# Reading a minibinder interface, mutation by mutation

The target is an anti-sigma factor antagonist.

Target sequence: MATVTFSAAGETLYAYLAGEIDHDAAQSLRMQLDDALVSRSPRTLIIDLGGVGFMDSSGVGLILGRQRCARVLGTTLRLQHAPAQLQKVLRLAGIPCMENIEKENAQ

Starting minibinder: MGEEEAGRRIRAILERADALFEEAFEHPENLRQIIKDFEEAIEQLKALLKEVARELPDKKMAVEAYEYVVAEFEEDLEGLRRAYAAMN

Predicted complex (target, then binder):
Amino acid sequence: MATVTFSAAGETLYAYLAGEIDHDAAQSLRMQLDDALVSRSPRTLIIDLGGVGFMDSSGVGLILGRQRCARVLGTTLRLQHAPAQLQKVLRLAGIPCMENIEKENAQ
Amino acid sequence: MGEEEAGRRIRAILERADALFEEAFEHPENLRQIIKDFEEAIEQLKALLKEVARELPDKKMAVEAYEYVVAEFEEDLEGLRRAYAAMN
Repeated sequence: MATVTFSAAGETLYAYLAGEIDHDAAQSLRMQLDDALVSRSPRTLIIDLGGVGFMDSSGVGLILGRQRCARVLGTTLRLQHAPAQLQKVLRLAGIPCMENIEKENAQ
Repeated sequence: MGEEEAGRRIRAILERADALFEEAFEHPENLRQIIKDFEEAIEQLKALLKEVARELPDKKMAVEAYEYVVAEFEEDLEGLRRAYAAMN
């Protein structure tokens, strides 16, 4: 079971994910994240992964889809507190679309 | 096909699909053609993912992750179809 809690700071929306992200959880989290993106129209969405104990390919797919959705809406997506396992999975998967959110600061 | 070429081809299809979806929002009068083009993009992505799985078996997790993106595109397509039906 996984949950999301939202907090806003100006034009930045924080989404704090917690629990284990499997297929069913990813589907539920997607609906909540998409609803927040559309209804809030934030300039930046930060997904916090500090409370996430595990995710499989469905969790990686969730993130890929939300980066796509945010890009279409003009929202910058960032990840924070990503556990080492997620970072390893993304690197091993060879997914080229996971932008360094921090590069925005290097203008 | 190599890993870098697979990534390039995947990204190209995703960018095309994103552009078609944006066009549907901005130009609903073109929705019939947009749906057709979107269907083609989804089929191209599915075919490419099968090819990647066959030729680059060490990229199985990446293929599985992108299959969730394909499922999201199929949902988007159904939404476009419903919107078209409501206009006609």

All structures and binding outcomes here come from computation, and none has been measured.

## Helix 3 and the target's central helix

Problem: Were the binder to carry Y68→K/V69→A, how would it fare against the starting design, our reference until something beats it?

Solution: Likely far worse. In the reference, binder Y68 rests against target S57 and S58, and binder V69 meets target L64. The mutant cannot be placed reliably, so its contacts are unknown. Trading a ring for a flexible, charged chain while shrinking valine probably strips away packing, though either mutation could be responsible.

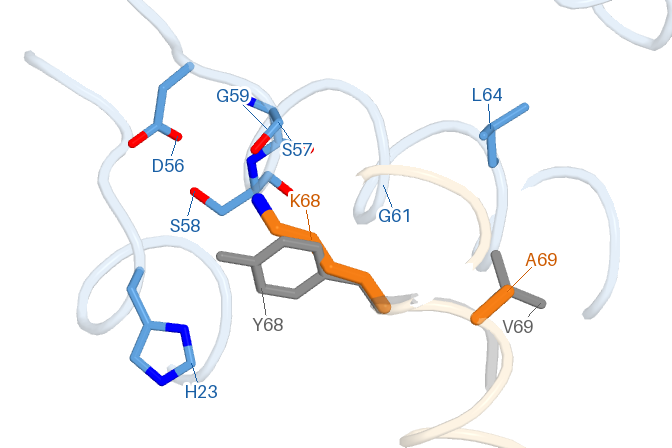
Y68→K/V69→A overlaid on the reference pose, with old side chains gray, new ones orange and target residues, including S57, S58 and L64, blue. Dashes in these pictures mark polar contacts in a single prediction; a bond that most other predictions lack is treated as absent in the text.

Problem: What does E72→H do to the binder's predicted affinity?

Solution: It lowers it sharply. Binder E72 forms salt bridges with target R30 and R66, while the histidine variant has no dependable pose. Histidine is mostly neutral, so it is presumably a poor substitute for a carboxylate between positively charged arginines.

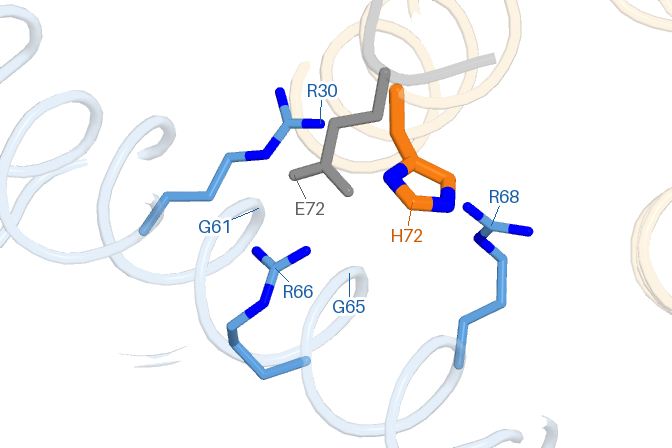
E72→H overlaid on the reference pose, beside target R30 and R66.

Problem: Where does A65→L stand relative to the reference?

Solution: Far behind in predicted binding. The binder's small A65 sits against target V60, and with leucine there the complex becomes uncertain. Alanine lets helices approach closely, and a longer side chain may prop them apart.

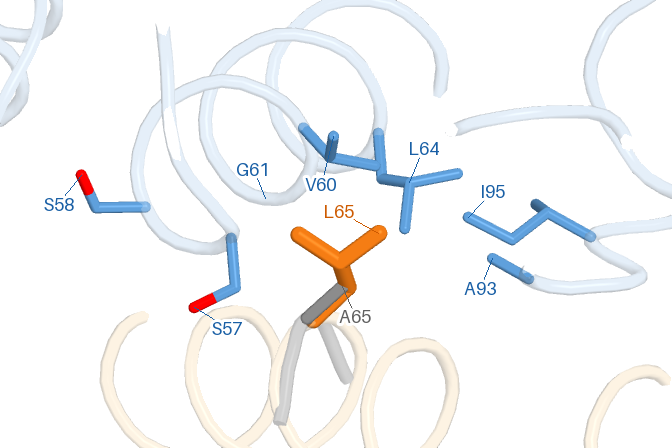
A65→L superimposed on the reference, near target V60, G61 and L64.

Problem: How does A65→Y/Y66→I compare with the reference in affinity?

Solution: It is predicted to fall far short. Binder A65 and Y66 normally touch target V60 and L64, respectively, and no trustworthy arrangement emerges for their replacements. Crowding at 65 would fit the leucine result, but losing the ring at 66 may also contribute.

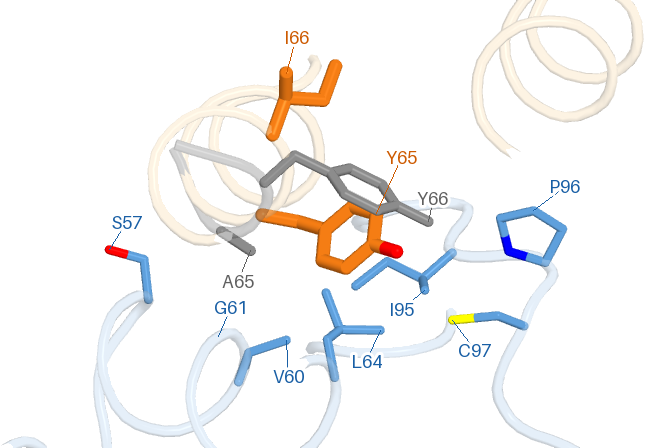
A65→Y/Y66→I overlaid on the reference pose, with target V60, L64 and I95.

Problem: How would a binder carrying M61→I fare?

Solution: Likely on par with the reference, which stays in place. Binder M61 leans on target V89, whereas isoleucine only grazes target S57. That methionine contact appears dispensable, at least when another hydrophobic residue takes the position.

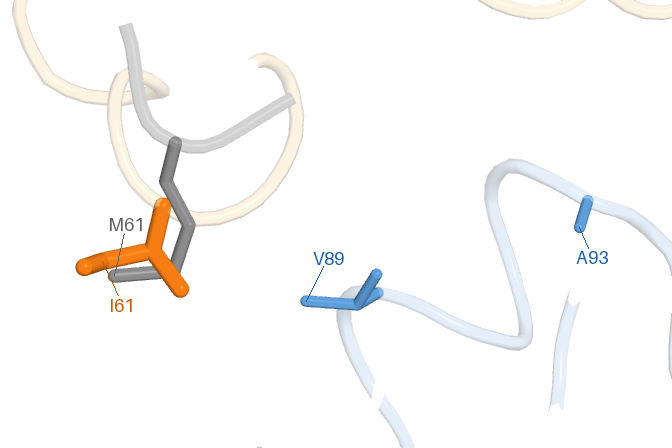
M61→I with target V89 and A93.

Problem: What does A65→L/E72→H do to affinity?

Solution: Predicted affinity drops steeply. The reference's contacts with target V60, R30 and R66 give way to an unresolved interface. Each mutation is very damaging alone, and there is no sign that one compensates for the other.

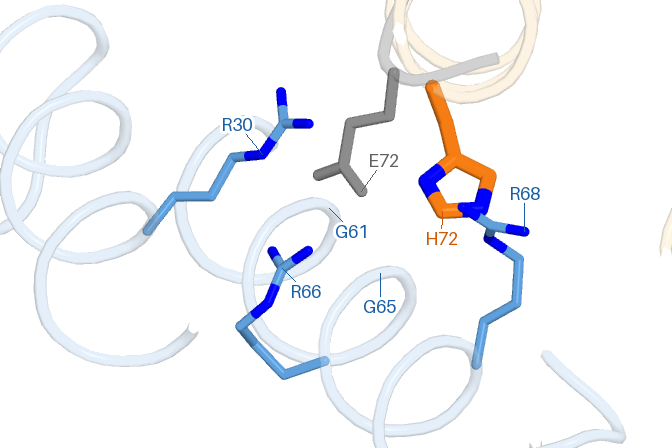
The E72→H half of the pair, superimposed on the reference near target R30 and R66.

Problem: Where does Y68→F place the binder?

Solution: Level with the reference in predicted binding, so it is not kept. Phenylalanine preserves tyrosine's contacts with target S57 and S58 and also reaches target H23. The ring seems to do the work here, with little need for the hydroxyl.

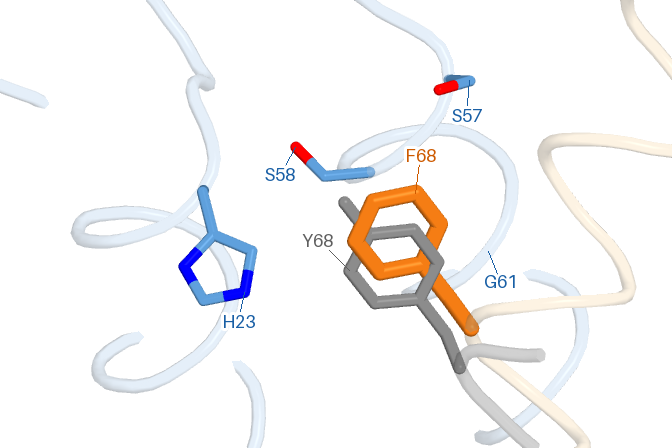
Y68→F among target H23, S57 and S58.

Problem: How does A65→W/E72→Q compare with the reference?

Solution: Its computed binding falls far short, and its position on the target is unclear. Tryptophan puts great bulk where alanine meets target V60. Glutamine keeps glutamate's shape but lacks the charge that pairs with target R30 and R66. Both are plausible liabilities, and this design cannot separate them.

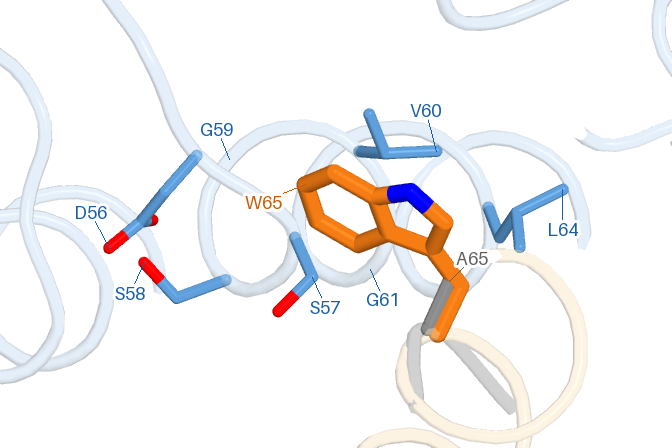
A65→W from this pair, overlaid on the reference pose near target S57, V60 and G61.

Problem: Were the binder to carry V69→Y, how would it fare?

Solution: Likely much worse. Binder V69 nestles against target L64, but the tyrosine variant finds no convincing fit. The neighboring target residues G61 and G65 have no side chains, so the target's backbone probably lies too close to admit a large ring.

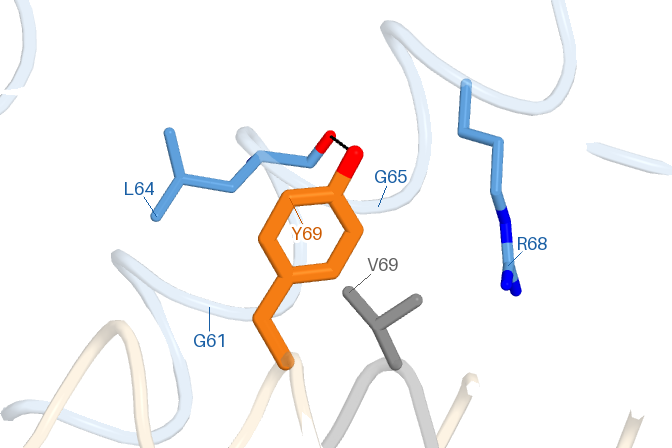
V69→Y with target G61, L64 and G65.

## The charged flanks of helix 3

Problem: What does F73→Y do to predicted affinity?

Solution: Nothing meaningful, and the reference stands. Either ring lies against target R68. Elsewhere, binder A62 picks up target V89 and binder E72 gains a salt bridge to target R68, yet these additions bring no clear benefit.

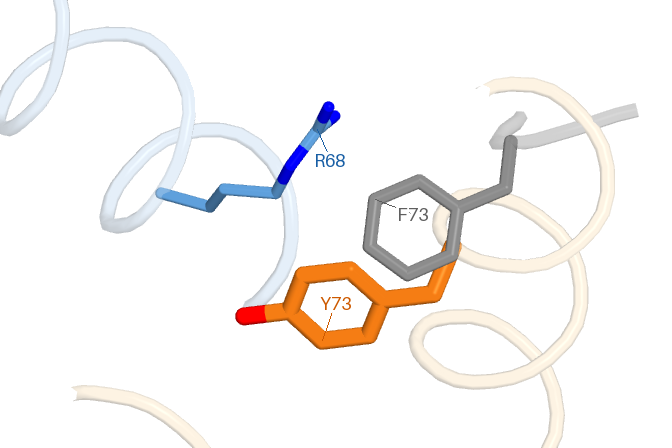
F73→Y beside target R68.

Problem: Where does A62→E/E72→N stand?

Solution: Behind the reference in modelled binding, with no reliable pose. Binder A62 has no stable contact to lose, but neutral asparagine cannot reproduce E72's salt bridges to target R30 and R66. That loss is a reasonable suspect, although the new charge at 62 may matter too.

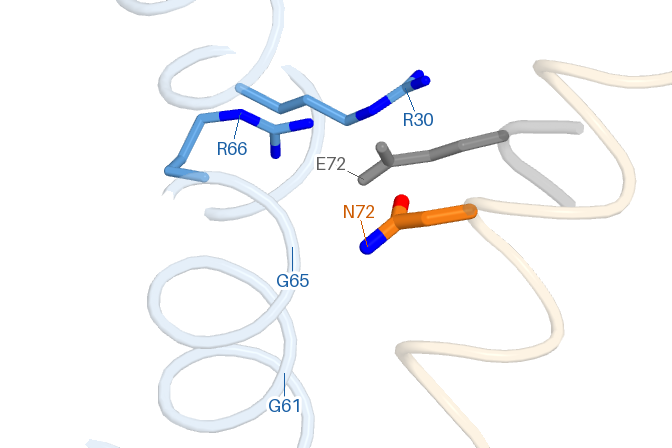
The E72→N half of the pair, with target R30 and R66.

Problem: How does K59→E/E64→K compare in affinity?

Solution: It is predicted to match the reference closely and is not carried forward. In the binder's loop, K59 only brushes target L92, while E59 forms a salt bridge with target K88. Binder K64 meets target S57 more fully than E64 does, and binder A62 and Y68 gain target V89 and G61, respectively. The contacts look richer and do not explain the tie.

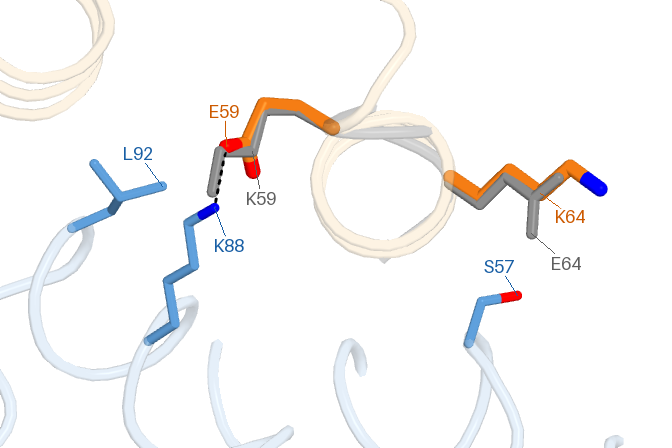
K59→E/E64→K near target S57, K88 and L92, with the old binder overlaid on the new pose.

Problem: How would the binder fare with E75→K?

Solution: Likely worse than the reference. Binder E75 makes a salt bridge with target R30, and the lysine variant's placement is uncertain. Reversing the charge probably turns an attraction into a repulsion.

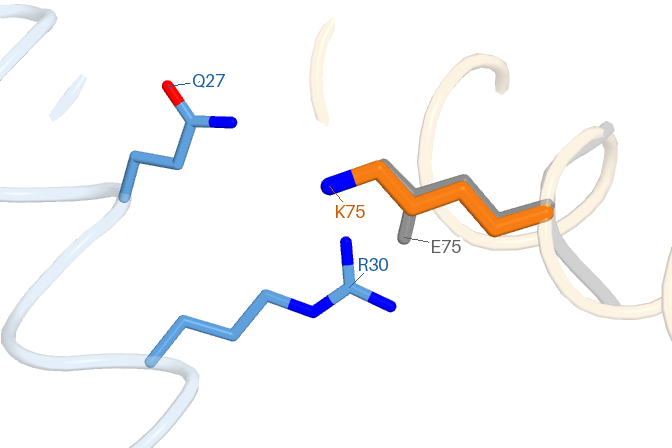
E75→K superimposed on the reference, beside target Q27 and R30.

## The face shared by helices 1 and 3

Problem: What does E22→K/A62→L do to predicted affinity?

Solution: It raises it, and this design becomes the reference. Neither original residue holds a lasting contact. Now binder L62 settles against target V89, binder K22 skims target V72, and binder E72 adds a salt bridge to target R68. Leucine filling a hydrophobic gap is an appealing explanation, but neither mutation is tested alone, so the credit belongs to the pair.

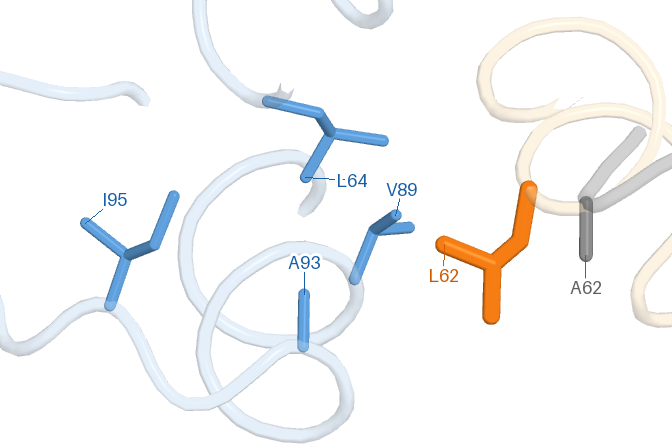
A62→L from this pair, with target L64, V89, A93 and I95.

Problem: Where does L14→V stand relative to this new reference?

Solution: Far ahead in predicted binding, and it takes over as the reference. On binder helix 1, L14 makes only glancing contact with target R71, whereas valine sits against target R68. Over on helix 3, binder M61 gains contact with target V89, and binder Y66 with target A93. These distant changes suggest that the shorter side chain lets the whole binder seat more snugly.

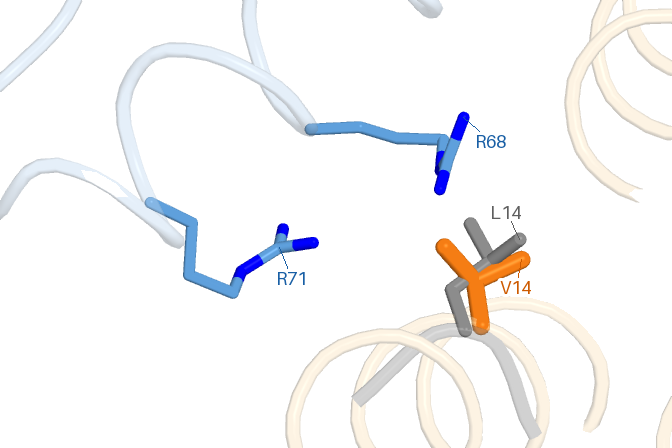
L14→V beside target R68 and R71.

Problem: How does F21→L compare with the reference?

Solution: The two match closely in predicted affinity, and F21 stays. Although binder F21 touches target V72 in the starting design, it has no consistent partner in the current reference. Leucine merely brushes target R68, so little seems to be at stake.

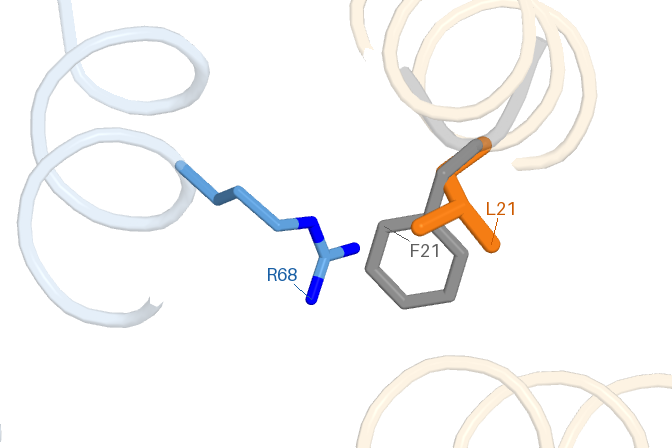
F21→L near target R68.

Problem: Were the current reference to carry A65→Y, how would it fare?

Solution: Likely far worse. Alanine still rests on target V60, and tyrosine leaves the binding geometry undefined. With binder Y66 untouched this time, the mutation at 65 is enough to do the damage, probably because there is no room for a ring.

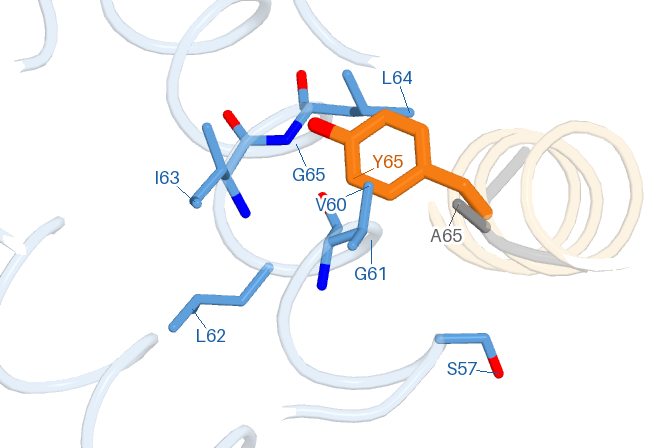
A65→Y overlaid on the reference pose, with target V60, G61 and L64.

Problem: What does F73→M do to affinity?

Solution: Predicted affinity rises, making this the reference. Phenylalanine lies against target R68, which methionine hardly reaches. Binder F21 regains target V72, while binder E64 loses a hydrogen bond to target S57 and binder E72 loses its salt bridge to target R68. A flexible side chain may ease the fit, but the contacts alone do not explain the gain.

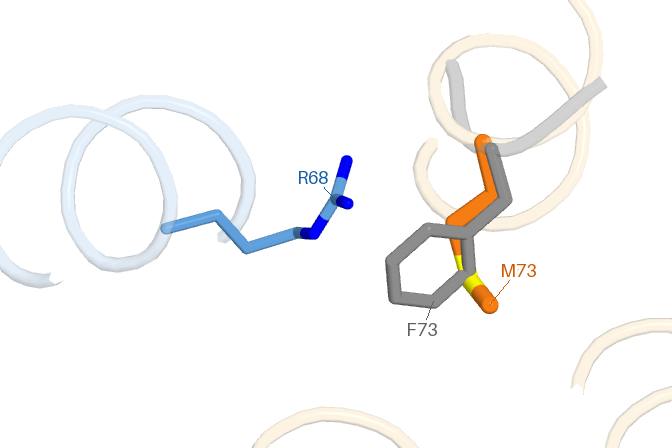
F73→M beside target R68.

Problem: Where does E64→V/E72→L stand?

Solution: Far behind the reference in computed binding, without a credible docked arrangement. Binder E64 only skims target S57, but binder E72 pairs with target R30 and R66, which leucine cannot do. Losing that charge fits the other results at 72, though a cost from valine cannot be excluded.

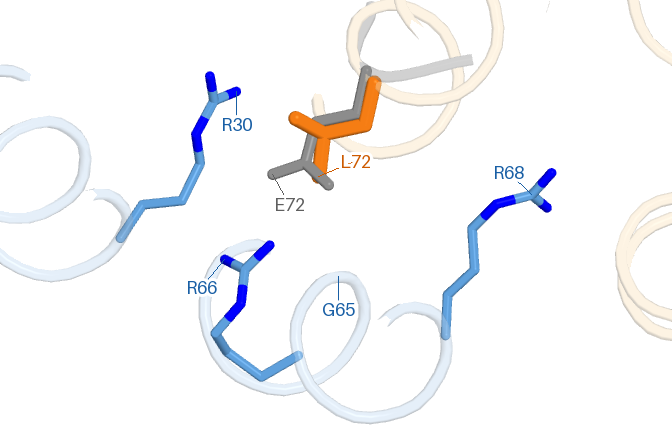
E72→L from this pair, superimposed on the reference near target R30 and R66.

## The whole interface

The best design carries L14→V/E22→K/A62→L/F73→M. It is predicted to bind far better than the starting design, and its interface is modelled with confidence.

Final minibinder: MGEEEAGRRIRAIVERADALFKEAFEHPENLRQIIKDFEEAIEQLKALLKEVARELPDKKMLVEAYEYVVAEMEEDLEGLRRAYAAMN

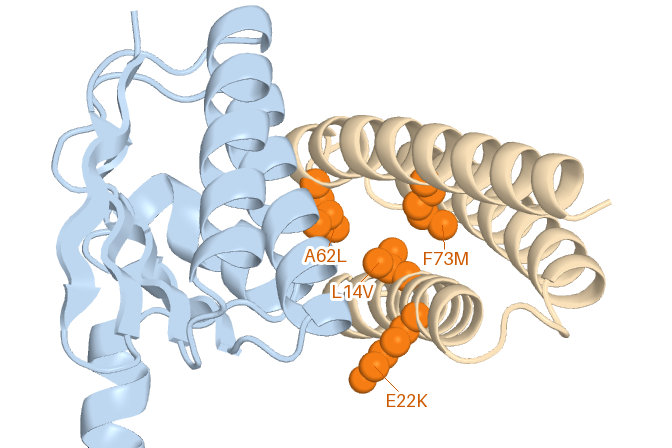
The final complex, with the target pale blue, the binder pale orange and the side chains that differ from the start as orange spheres.

The predictions favor a close fit between binder helix 3 and the target helix bearing V60 and L64. That means alanine at binder position 65 and a compact residue such as valine at 69. Around them, binder Y66 covers target L64 and A93, and either tyrosine or phenylalanine at binder position 68 suits target S57 and S58.

They also favor acidic side chains facing the target's arginines. Binder E72 pairs with target R30 and R66, and binder E75 with target R30. Every design that replaces either glutamate is predicted to bind less well. Binder E15, D18 and D76 extend the pattern around target R68 and R71, though they are not tested by mutation.

Beyond this core, the preferred binder has valine at 14, methionine at 73, and leucine at 62 against target V89, accompanied by lysine at 22. Positions 21 and 61 tolerate the hydrophobic swaps tried. What the predictions discourage is added bulk at 65 or 69, loss of the negative charge at 72, and a positive charge at 75.